User: How does an antibody grip a mostly helical surface where oily side chains lie beside charged ones? The target is an anti-sigma factor antagonist from Bacteria candidate phyla, and the binder is an antibody Fv.

Target sequence: MRFTVEIRDGVLLVSLLADLTFDWFMEFDEQIRQALAPQVTHGILDLSRAHHLDSSGLGVIARLHRDLKARGGGLILAGVVPPIDNLLQMVGFHHHLRMYPTLEEALATLRLAPRTPQN

Starting binder: VH: QVQLVQSGAEVRKPGASTKVSCKASGYTSTNYIMHWVRQAPGQGLEWMGIIYPRGGSPTYAQKLQGRVTMTRDTSTSTVYMELSSLRSEDTAVYYCARNLNPYYQFQWTIGYWGQGTLVTVSS VL: QSVLTQPSSVSGTPGQRVTISCSGSSSNILVAGVNWYQQLPGTAPKLLIYGNNKRPSGVPDRFSGSKSGTSASLAISGLQSEDEADYYCAAMDVLEYASVFGGGTKLTVL

Co-folded model of the target and the binder:
């Protein structure tokens, strides 16, 4: 399993478990499209377990953000730390969508309950 | 040899729709992205979108979203592009084109082009 | 309104070397690279260079490409009359999730 998708309180939550690259981005795009029921306007993409994104992965992330913006919301990126942070800023993502170092910070911006602390 | 053969030239009135076909041969068509690109008379190339080799969602250029539909018939190795609510500025040669490599190794590199289909929109 | 910027025309005489520039951005040429297409009068475009500098089978080695940062260049050495055509650079733009083209460069062989 290379990613997870769920809806929590009407928000799309996606976690990458591996680098989002050309070899599986189509499966990712298909499952995200199936999860985007009309009422879903906001999403969080957790990048904390990814170390690299190629142009396919970057493109699909940008498309997801644009799809959510068209619904009146947008995509928030979580787990944005070096080296992913450097890559996203070089391409210009920081001008277009919100990015946070942790999932908990991203959840807070949408008023989602934080997960129970464990460490 | 790779061949992409498109349907013939069309004349349409404003507000109508057009549907251009592109039949592929000489390769396994279900392994490749197909692009659509148009070129207005005397103008440059404009990318319109792609359709994936399997039943994935097409991706369309944002300016055409809502007016364009791309479909695939795998049994006949044919792809289609339909453009609705035609305007005079949609007058162009419409090209289908195959991605260079299978499985997106060189992401979105057009390798082979069809002969083009002139669609003229006039009143 | 081309996303990639090319000169509108260049010219040369047979045997000369000419170059065609292409200027893009960090969301396209820098991160995704550049391809080049040749369009002879009245014909469909043909892939000339891919992956910045690679030639598909059948393209003569007098055609070469390069990339530096957000800019790219196509060079044609030993210019021939049959090289008279329009030349387009192209790239994927990852922020737009689209392919983008330059405006095209008309090469005239004098």
């Amino acid at each position: 399993m290379r990613f997870t998708v769920e809806i929590r309180d009407g928000v799309l939550l996606v976690s990458l478990l591996a680098d989002l690259t050309f070899d599986w981005f189509m499966e990712f795009d298909e499952q995200i499209r199936q999860a985007l029921a009309p009422q879903v306007t906001h999403g969080i993409l957790d990048l904390s377990r990814a170390h690299h994104l190629d142009s396919s992965g970057l493109g699909v992330i940008a498309r997801l953000h644009r799809d959510l913006k068209a619904r009146g919301g947008g995509l928030i990126l979580a787990g944005v730390v070096p080296p992913i942070d450097n890559l996203l800023q070089m391409v210009g993502f920081h001008h277009h969508l919100r990015m946070y170092p942790t999932l908990e910070e991203a959840l807070a911006t949408l008023r989602l309950a934080p997960r129970t602390p464990q460490n | 040899q790779v061949q992409l053969v498109q349907s013939g030239a069309e004349v349409r009135k404003p507000g109508a729709s057009t549907k251009v076909s592109c039949k592929a041969s000489g390769y396994t068509s279900t392994n490749y992205i197909m692009h659509w690109v148009r070129q207005a008379p005397g103008q440059g190339l404009e990318w319109m979108g792609i359709i994936y080799p399997r039943g994935g969602s097409p991706t369309y250029a944002q300016k055409l979203q809502g007016r364009v539909t791309m479909t695939r018939d795998t049994s006949t190795s044919t792809v289609y592009m339909e453009l609705s609510s035609l305007r005079s500025e949609d007058t162009a040669v419409y090209y289908c084109a195959r991605n260079l490599n299978p499985y997106y190794q060189f992401q979105w590199t057009i390798g082979y082009w069809g002969q083009g289909t002139l669609v003229t929109v006039s009143s | 309104q081309s996303v990639l910027t090319q000169p509108s025309s260049v010219s040369g005489t047979p045997g000369q070397r000419v170059t065609i520039s292409c200027s893009g951005s960090s969301s396209n040429i820098l991160v995704a690279g550049v391809n080049w297409y040749q369009q002879l009068p009245g014909t469909a475009p043909k892939l000339l260079i891919y992956g910045n500098n690679k030639r598909p089978s059948g393209v003569p080695d007098r055609f070469s490409g390069s990339k530096s940062g957000t800019s790219a260049s196509l060079a044609i050495s030993g210019l021939q009359s049959e090289d008279e055509a329009d030349y387009y650079c192209a790239a994927m733009d990852v922020l737009e999730y689209a392919s983008v083209f330059g405006g095209g460069t008309k090469l005239t062989v004098l």

Model: It has to cover the nonpolar groups while leaving the charges access to water or polar partners. All structures and binding effects here are computed, with no experiment behind them. HC and LC denote the binder's heavy and light chains, each numbered sequentially.

At the start, LC L30, V31, V94 and L95 cover a patch formed by target S55, L58, M90, V91, F93 and H96. LC S26 hydrogen-bonds to the backbone of target M90, and LC Y97 lies against target G59 and R63. HC Y52 meets target M26, while HC T59 hydrogen-bonds to target R63.

User: What does HC Q107I + LC S27G do to affinity?

Model: It raises predicted affinity, and this variant becomes the parent sequence, the base for further swaps. In CDR-H3, the glutamine only grazes target S55 and S56, whereas isoleucine rests on target F25. LC position 27, in CDR-L1, skims target V91 either way. HC Q105 also gains target F22, and LC V94 gains target V91 and F93. This pair alone cannot show which swap helps.

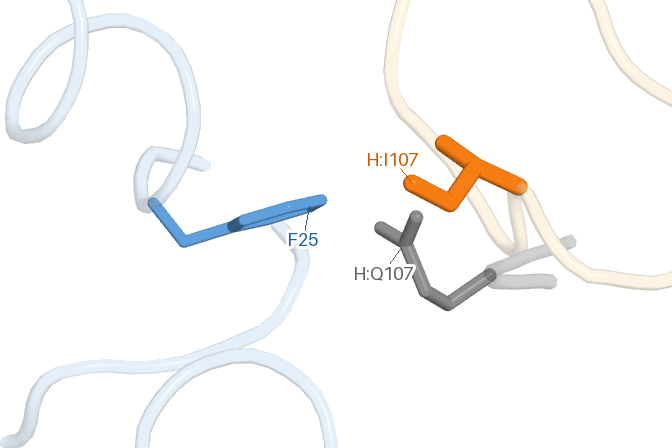
HC Q107I near target F25, with the old side chain overlaid in gray, the new one in orange and the target in blue. The close-ups each come from a single predicted structure, whose polar contacts are dashed; the discussion ignores those that don't recur across predictions.

User: Is binding lower or higher after LC Y97D?

Model: Much lower, by prediction. The CDR-L3 tyrosine lies across target G59, V60 and R63, and with aspartate the binder cannot be placed reliably. A broad ring probably suits the helix surface exposed by glycine better than a short acid does, even with arginine nearby.

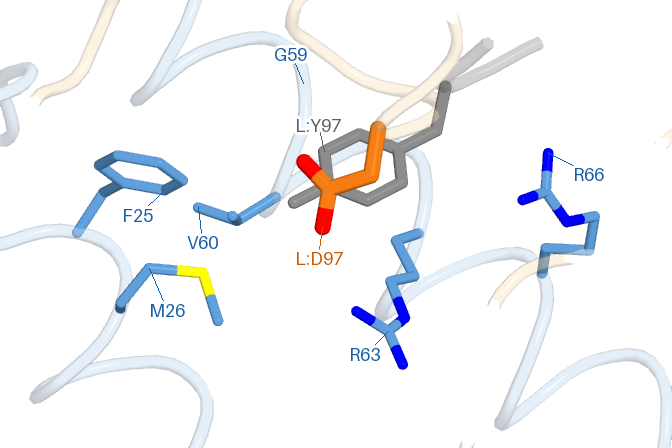
LC Y97D overlaid on the parent pose, with target F25, M26, G59, V60, R63 and R66.

User: Would HC Q105S + LC A32F make the binder better?

Model: Probably not; predicted binding is far worse. In the parent sequence, HC Q105 touches target F22 and LC A32 just reaches target S55. The variant has no dependable pose, so lost reach in CDR-H3 and added bulk in CDR-L1 both remain possible causes.

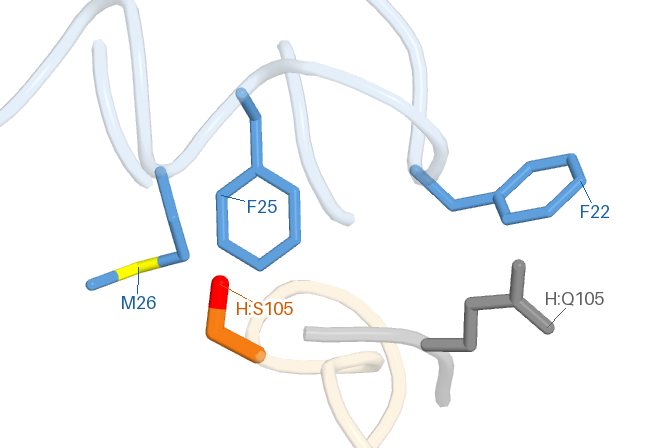
HC Q105S overlaid on the parent pose, with target F22, F25 and M26.

User: Would the reversal HC I107Q help or hurt?

Model: It is predicted to help, and it is kept. The side chain moves from target F25 to F22, while neighboring HC F106 settles on target F25 and M26. The parent sequence now differs from the start only by LC S27G, so that swap earns the credit for the overall gain. Its contacts do not explain why, though glycine may let the loop relax.

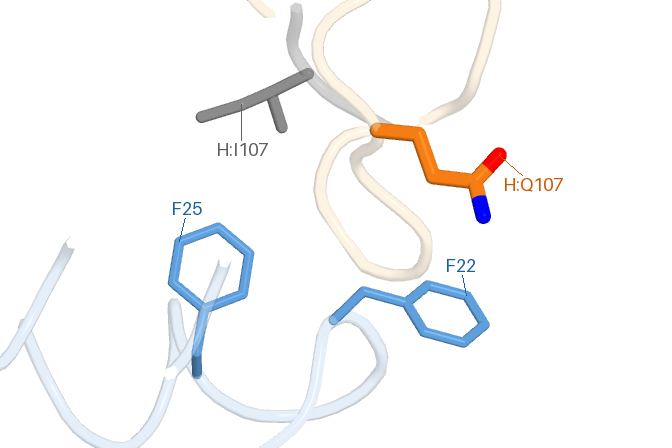
HC I107Q with target F22 and F25.

User: What happens to binding when the binder carries HC Q107E?

Model: It is expected to deteriorate sharply. Glutamate gives up glutamine's contact with target F22 and finds no stable partner. HC F106 trades target M26 for F22, and HC Y52 loses a hydrogen bond to target R63. The two side chains are similar in size, so charge beside an aromatic patch is the likely problem.

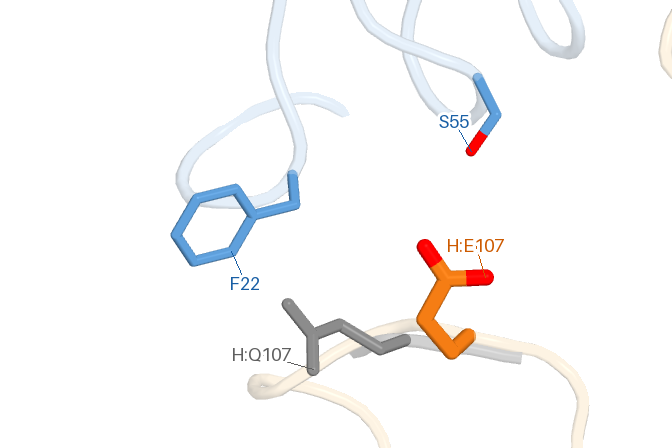
HC Q107E with target F22 and S55.

User: What is the net effect of HC S57E + LC L95Q?

Model: A large predicted loss, with no trustworthy pose. HC S57, in CDR-H2, only brushes target R33 and R63, but LC L95, in CDR-L3, nestles against target V91, F93 and H96. Making that leucine polar is a plausible cause, although the swaps are not separated.

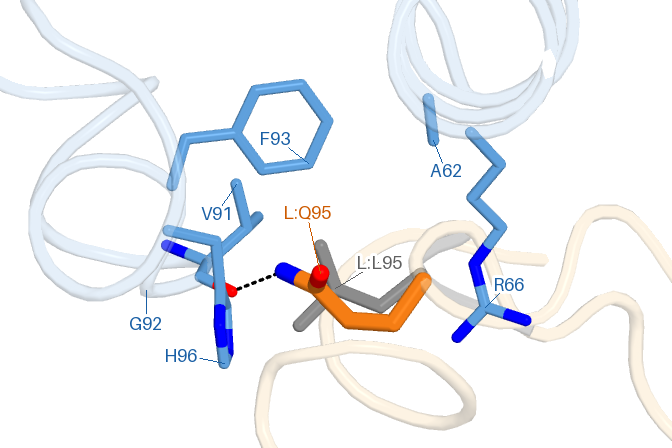
LC L95Q with target A62, R66, V91, G92, F93 and H96.

User: What does LC S26Q + LC V31L do to affinity?

Model: It lowers predicted affinity steeply. In the parent's CDR-L1, the serine hydrogen-bonds to the backbone of target M90 and the valine touches target V91. Longer side chains may not fit this close approach, but no reliable pose emerges to show whether either is at fault.

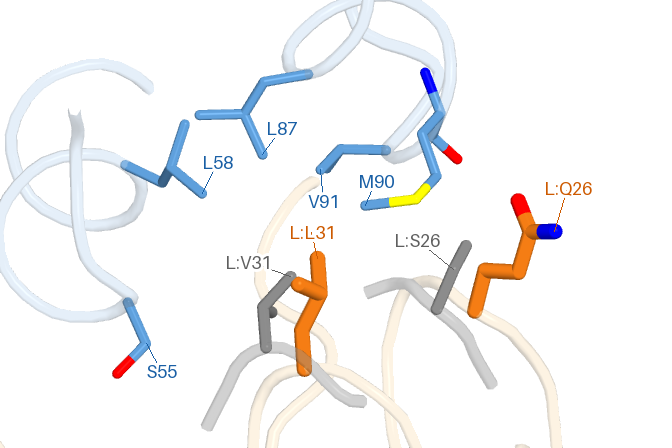
LC S26Q + LC V31L with target S55, L58, L87, M90 and V91.

User: Is binding lower or higher after HC Q105D?

Model: Far lower, as modelled. The glutamine only grazes target F22 in this parent sequence, aspartate holds no lasting contact, and HC F106 leaves target M26. As at HC position 107, an acid seems poorly suited to this nonpolar neighborhood.

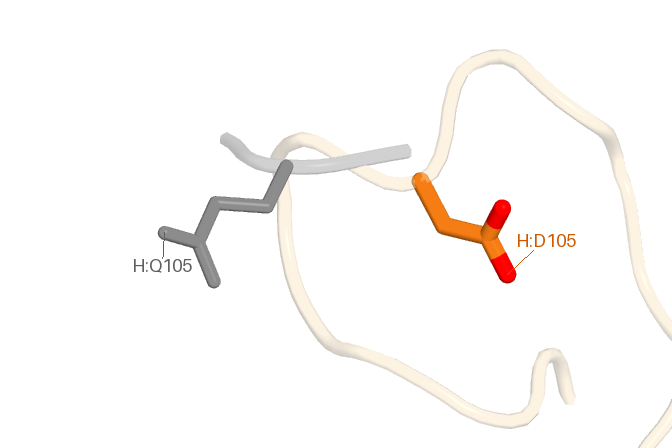
HC Q105D with the old binder overlaid on the new pose and no target residue near enough to draw.

User: Would HC S57F + HC Y103N make the binder better?

Model: Probably, yes; the predicted gain is large, and both swaps enter the parent sequence. Phenylalanine lies against target R33, which serine hardly reaches, and aromatic rings pair well with arginine's flat, charged group. In CDR-H3, tyrosine's contact with target M26 gives way to asparagine's light touch on target F22.

HC Y104 and Q107 gain target F25, and HC T59 closes on target R63. Meanwhile, HC F106 leaves target F25 and M26, and HC Y52 loses its hydrogen bond to target R63. Either swap, or both, could drive the gain.

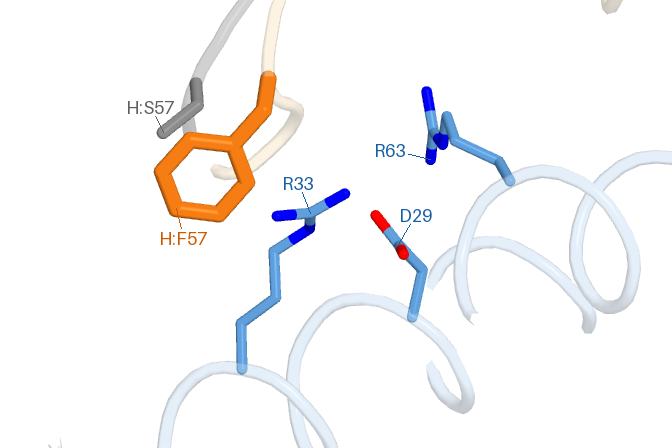
HC S57F with target D29, R33 and R63.

User: Would HC Y104S + LC A32L help or hurt?

Model: Hurt badly, the predictions say. The CDR-H3 tyrosine covers target F25 and M26, whereas serine merely skims target F22. Leucine presses on target S55 and CDR-L1 gains contacts with target M90 and V91, but the HC loses packing against target F22, R63 and R66. The missing ring may matter, though the leucine could also be costly.

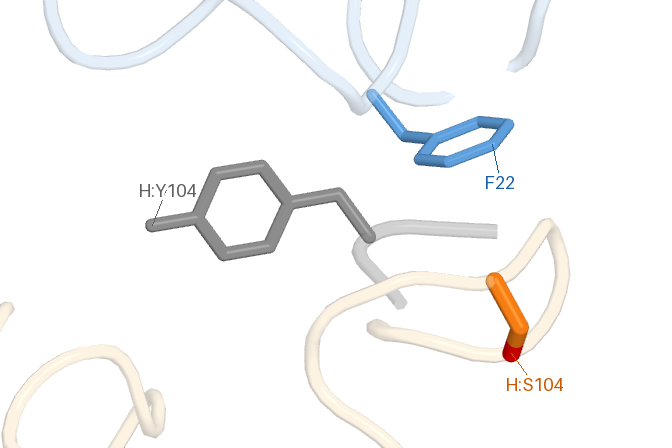
HC Y104S near target F22, with the old binder overlaid on the new pose.

User: What happens to binding with LC L95P + LC Y97H?

Model: Computed binding deteriorates greatly. Proline retains leucine's partners, target V91, G92, F93 and H96. Histidine retains tyrosine's, adding target A62 and backbone-mediated hydrogen bonds with target G59 and R66. The HC contacts shift, with HC Y52 leaving target M26 and HC Q107 leaving target F25. The new hydrogen bonds apparently fail to compensate.

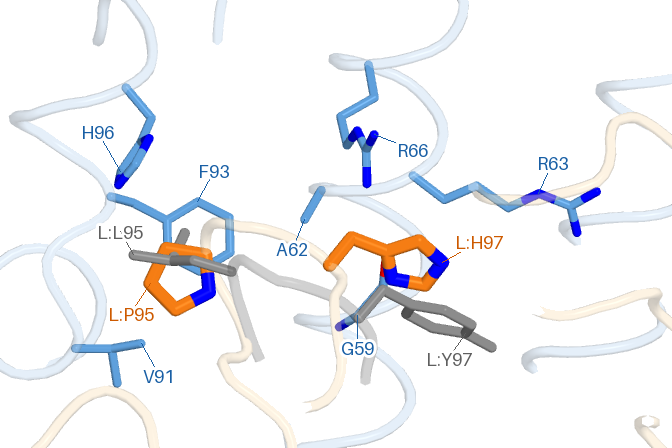
LC L95P + LC Y97H with target G59, A62, R63, R66, V91, F93 and H96.

User: What is the net effect of LC L95E?

Model: A heavy loss in predicted binding, and no credible pose. Leucine sits against target V91, G92, F93 and H96, where a carboxylate would probably shed water for little return.

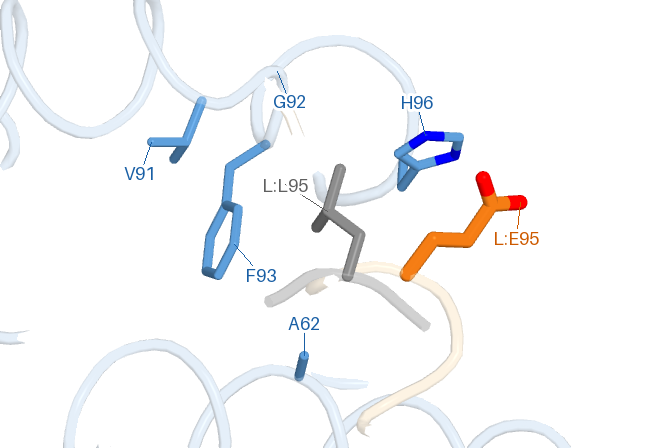
LC L95E with target A62, V91, G92, F93 and H96.

User: What does LC A32F alone do to affinity?

Model: It lowers modelled affinity sharply. Alanine scarcely meets target S55, while the ring reaches target S55, L58 and V91. However, LC S26 and L30 lose their packing on target M90, and HC Q107 leaves target F25. The added bulk may act as a wedge.

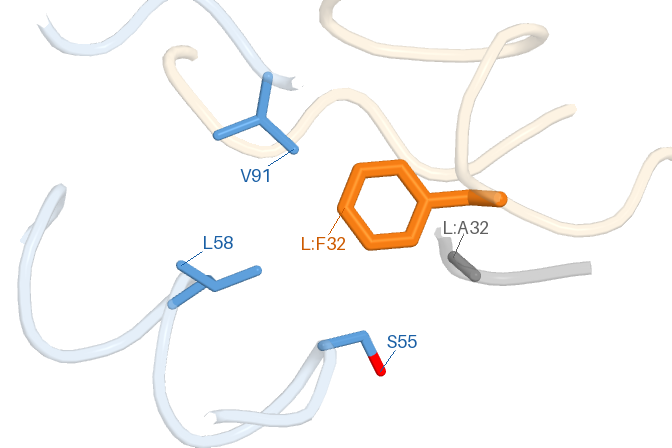
LC A32F with target S55, L58 and V91.

User: Is binding lower or higher after HC F57P + LC V31I?

Model: Lower in the prediction, though less drastically. Proline still touches target R33, and isoleucine adds target S55 and L58 to valine's contact with target V91. Yet HC T59 loses its packing on target R63, and HC Q107 loses a hydrogen bond to target S56. Removing the ring, constraining CDR-H2 or crowding CDR-L1 could each contribute.

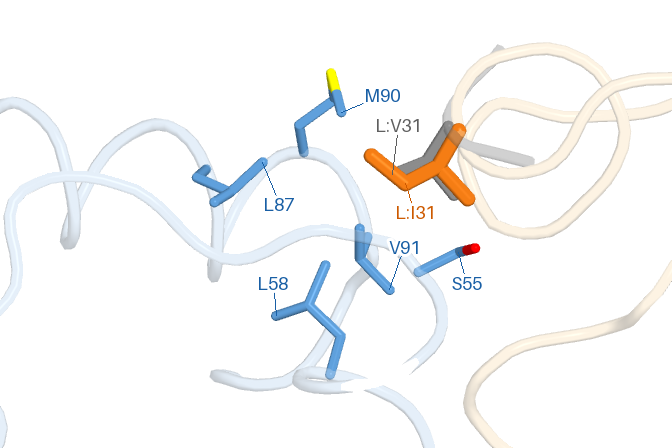
LC V31I with target S55, L58, L87, M90 and V91.

User: Would LC L95Y make the binder better?

Model: Probably not; it is predicted to bind far worse. Tyrosine keeps target F93 and H96 and forms backbone-mediated hydrogen bonds with target R66 and V91. But leucine's snug fit against target V91 and G92 disappears, and LC V94 also loses target V91. Shape seems to matter here as well as nonpolar character.

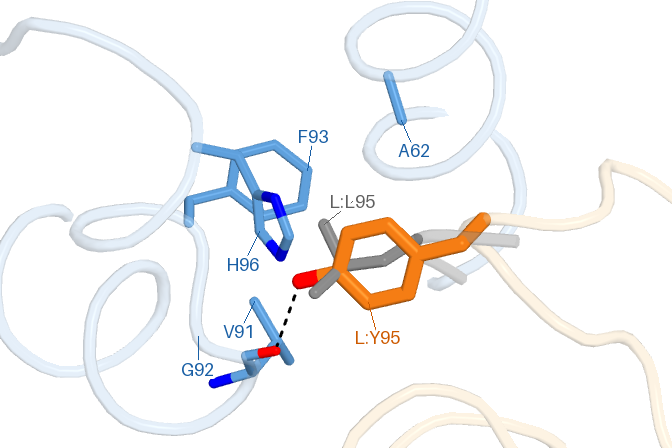
LC L95Y with target A62, V91, G92, F93 and H96.

User: Would HC N103F + LC V94Y help or hurt?

Model: Hurt severely, by prediction, leaving no dependable pose. HC N103 only brushes target F22, while LC V94 fits among target S55, L58, V91 and F93. Tyrosine may overfill that space, but the HC swap could share the blame.

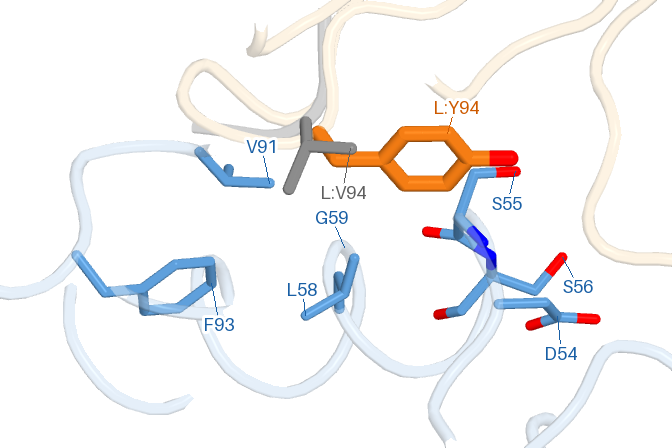
LC V94Y overlaid on the parent pose, with target D54, S55, S56, L58, G59, V91 and F93.

User: Which design comes out best overall?

Model: The one carrying HC S57F + HC Y103N + LC S27G. Its predicted binding is far better than the starting design's, and its interface is modelled with confidence.

Final sequence: VH: QVQLVQSGAEVRKPGASTKVSCKASGYTSTNYIMHWVRQAPGQGLEWMGIIYPRGGFPTYAQKLQGRVTMTRDTSTSTVYMELSSLRSEDTAVYYCARNLNPNYQFQWTIGYWGQGTLVTVSS VL: QSVLTQPSSVSGTPGQRVTISCSGSSGNILVAGVNWYQQLPGTAPKLLIYGNNKRPSGVPDRFSGSKSGTSASLAISGLQSEDEADYYCAAMDVLEYASVFGGGTKLTVL

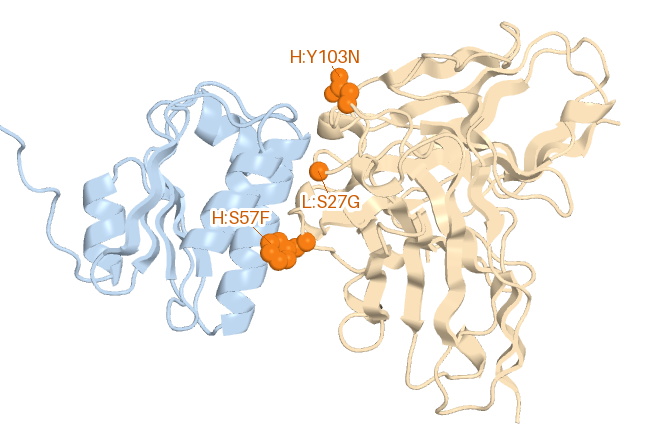
The whole final complex, with the target pale blue, the binder pale orange and side chains that differ from the start as orange spheres.

User: What does this target want from a binder?

Model: The predictions favor compact aliphatic side chains at LC L30, V31, V94 and L95 over the patch around target M90, V91 and F93. Nearby, they favor small residues at LC S26, G27 and A32, and tyrosine at LC position 97 across target G59 and R63.

In the best design, HC Y52 and Y104 lay rings over target F25 and M26, and HC F57, introduced together with HC N103, meets target R33. Neutral HC Q105 and Q107 cover target F22 and F25. Hydrogen bonds join HC T59 to target R63, HC Q107 to target S56, and the LC E96 backbone to target R66.

The predictions argue against acids at HC positions 105 and 107 or LC positions 95 and 97, and against bulky rings at LC positions 32 and 95. They also caution against adding local contacts at the expense of packing elsewhere in the interface.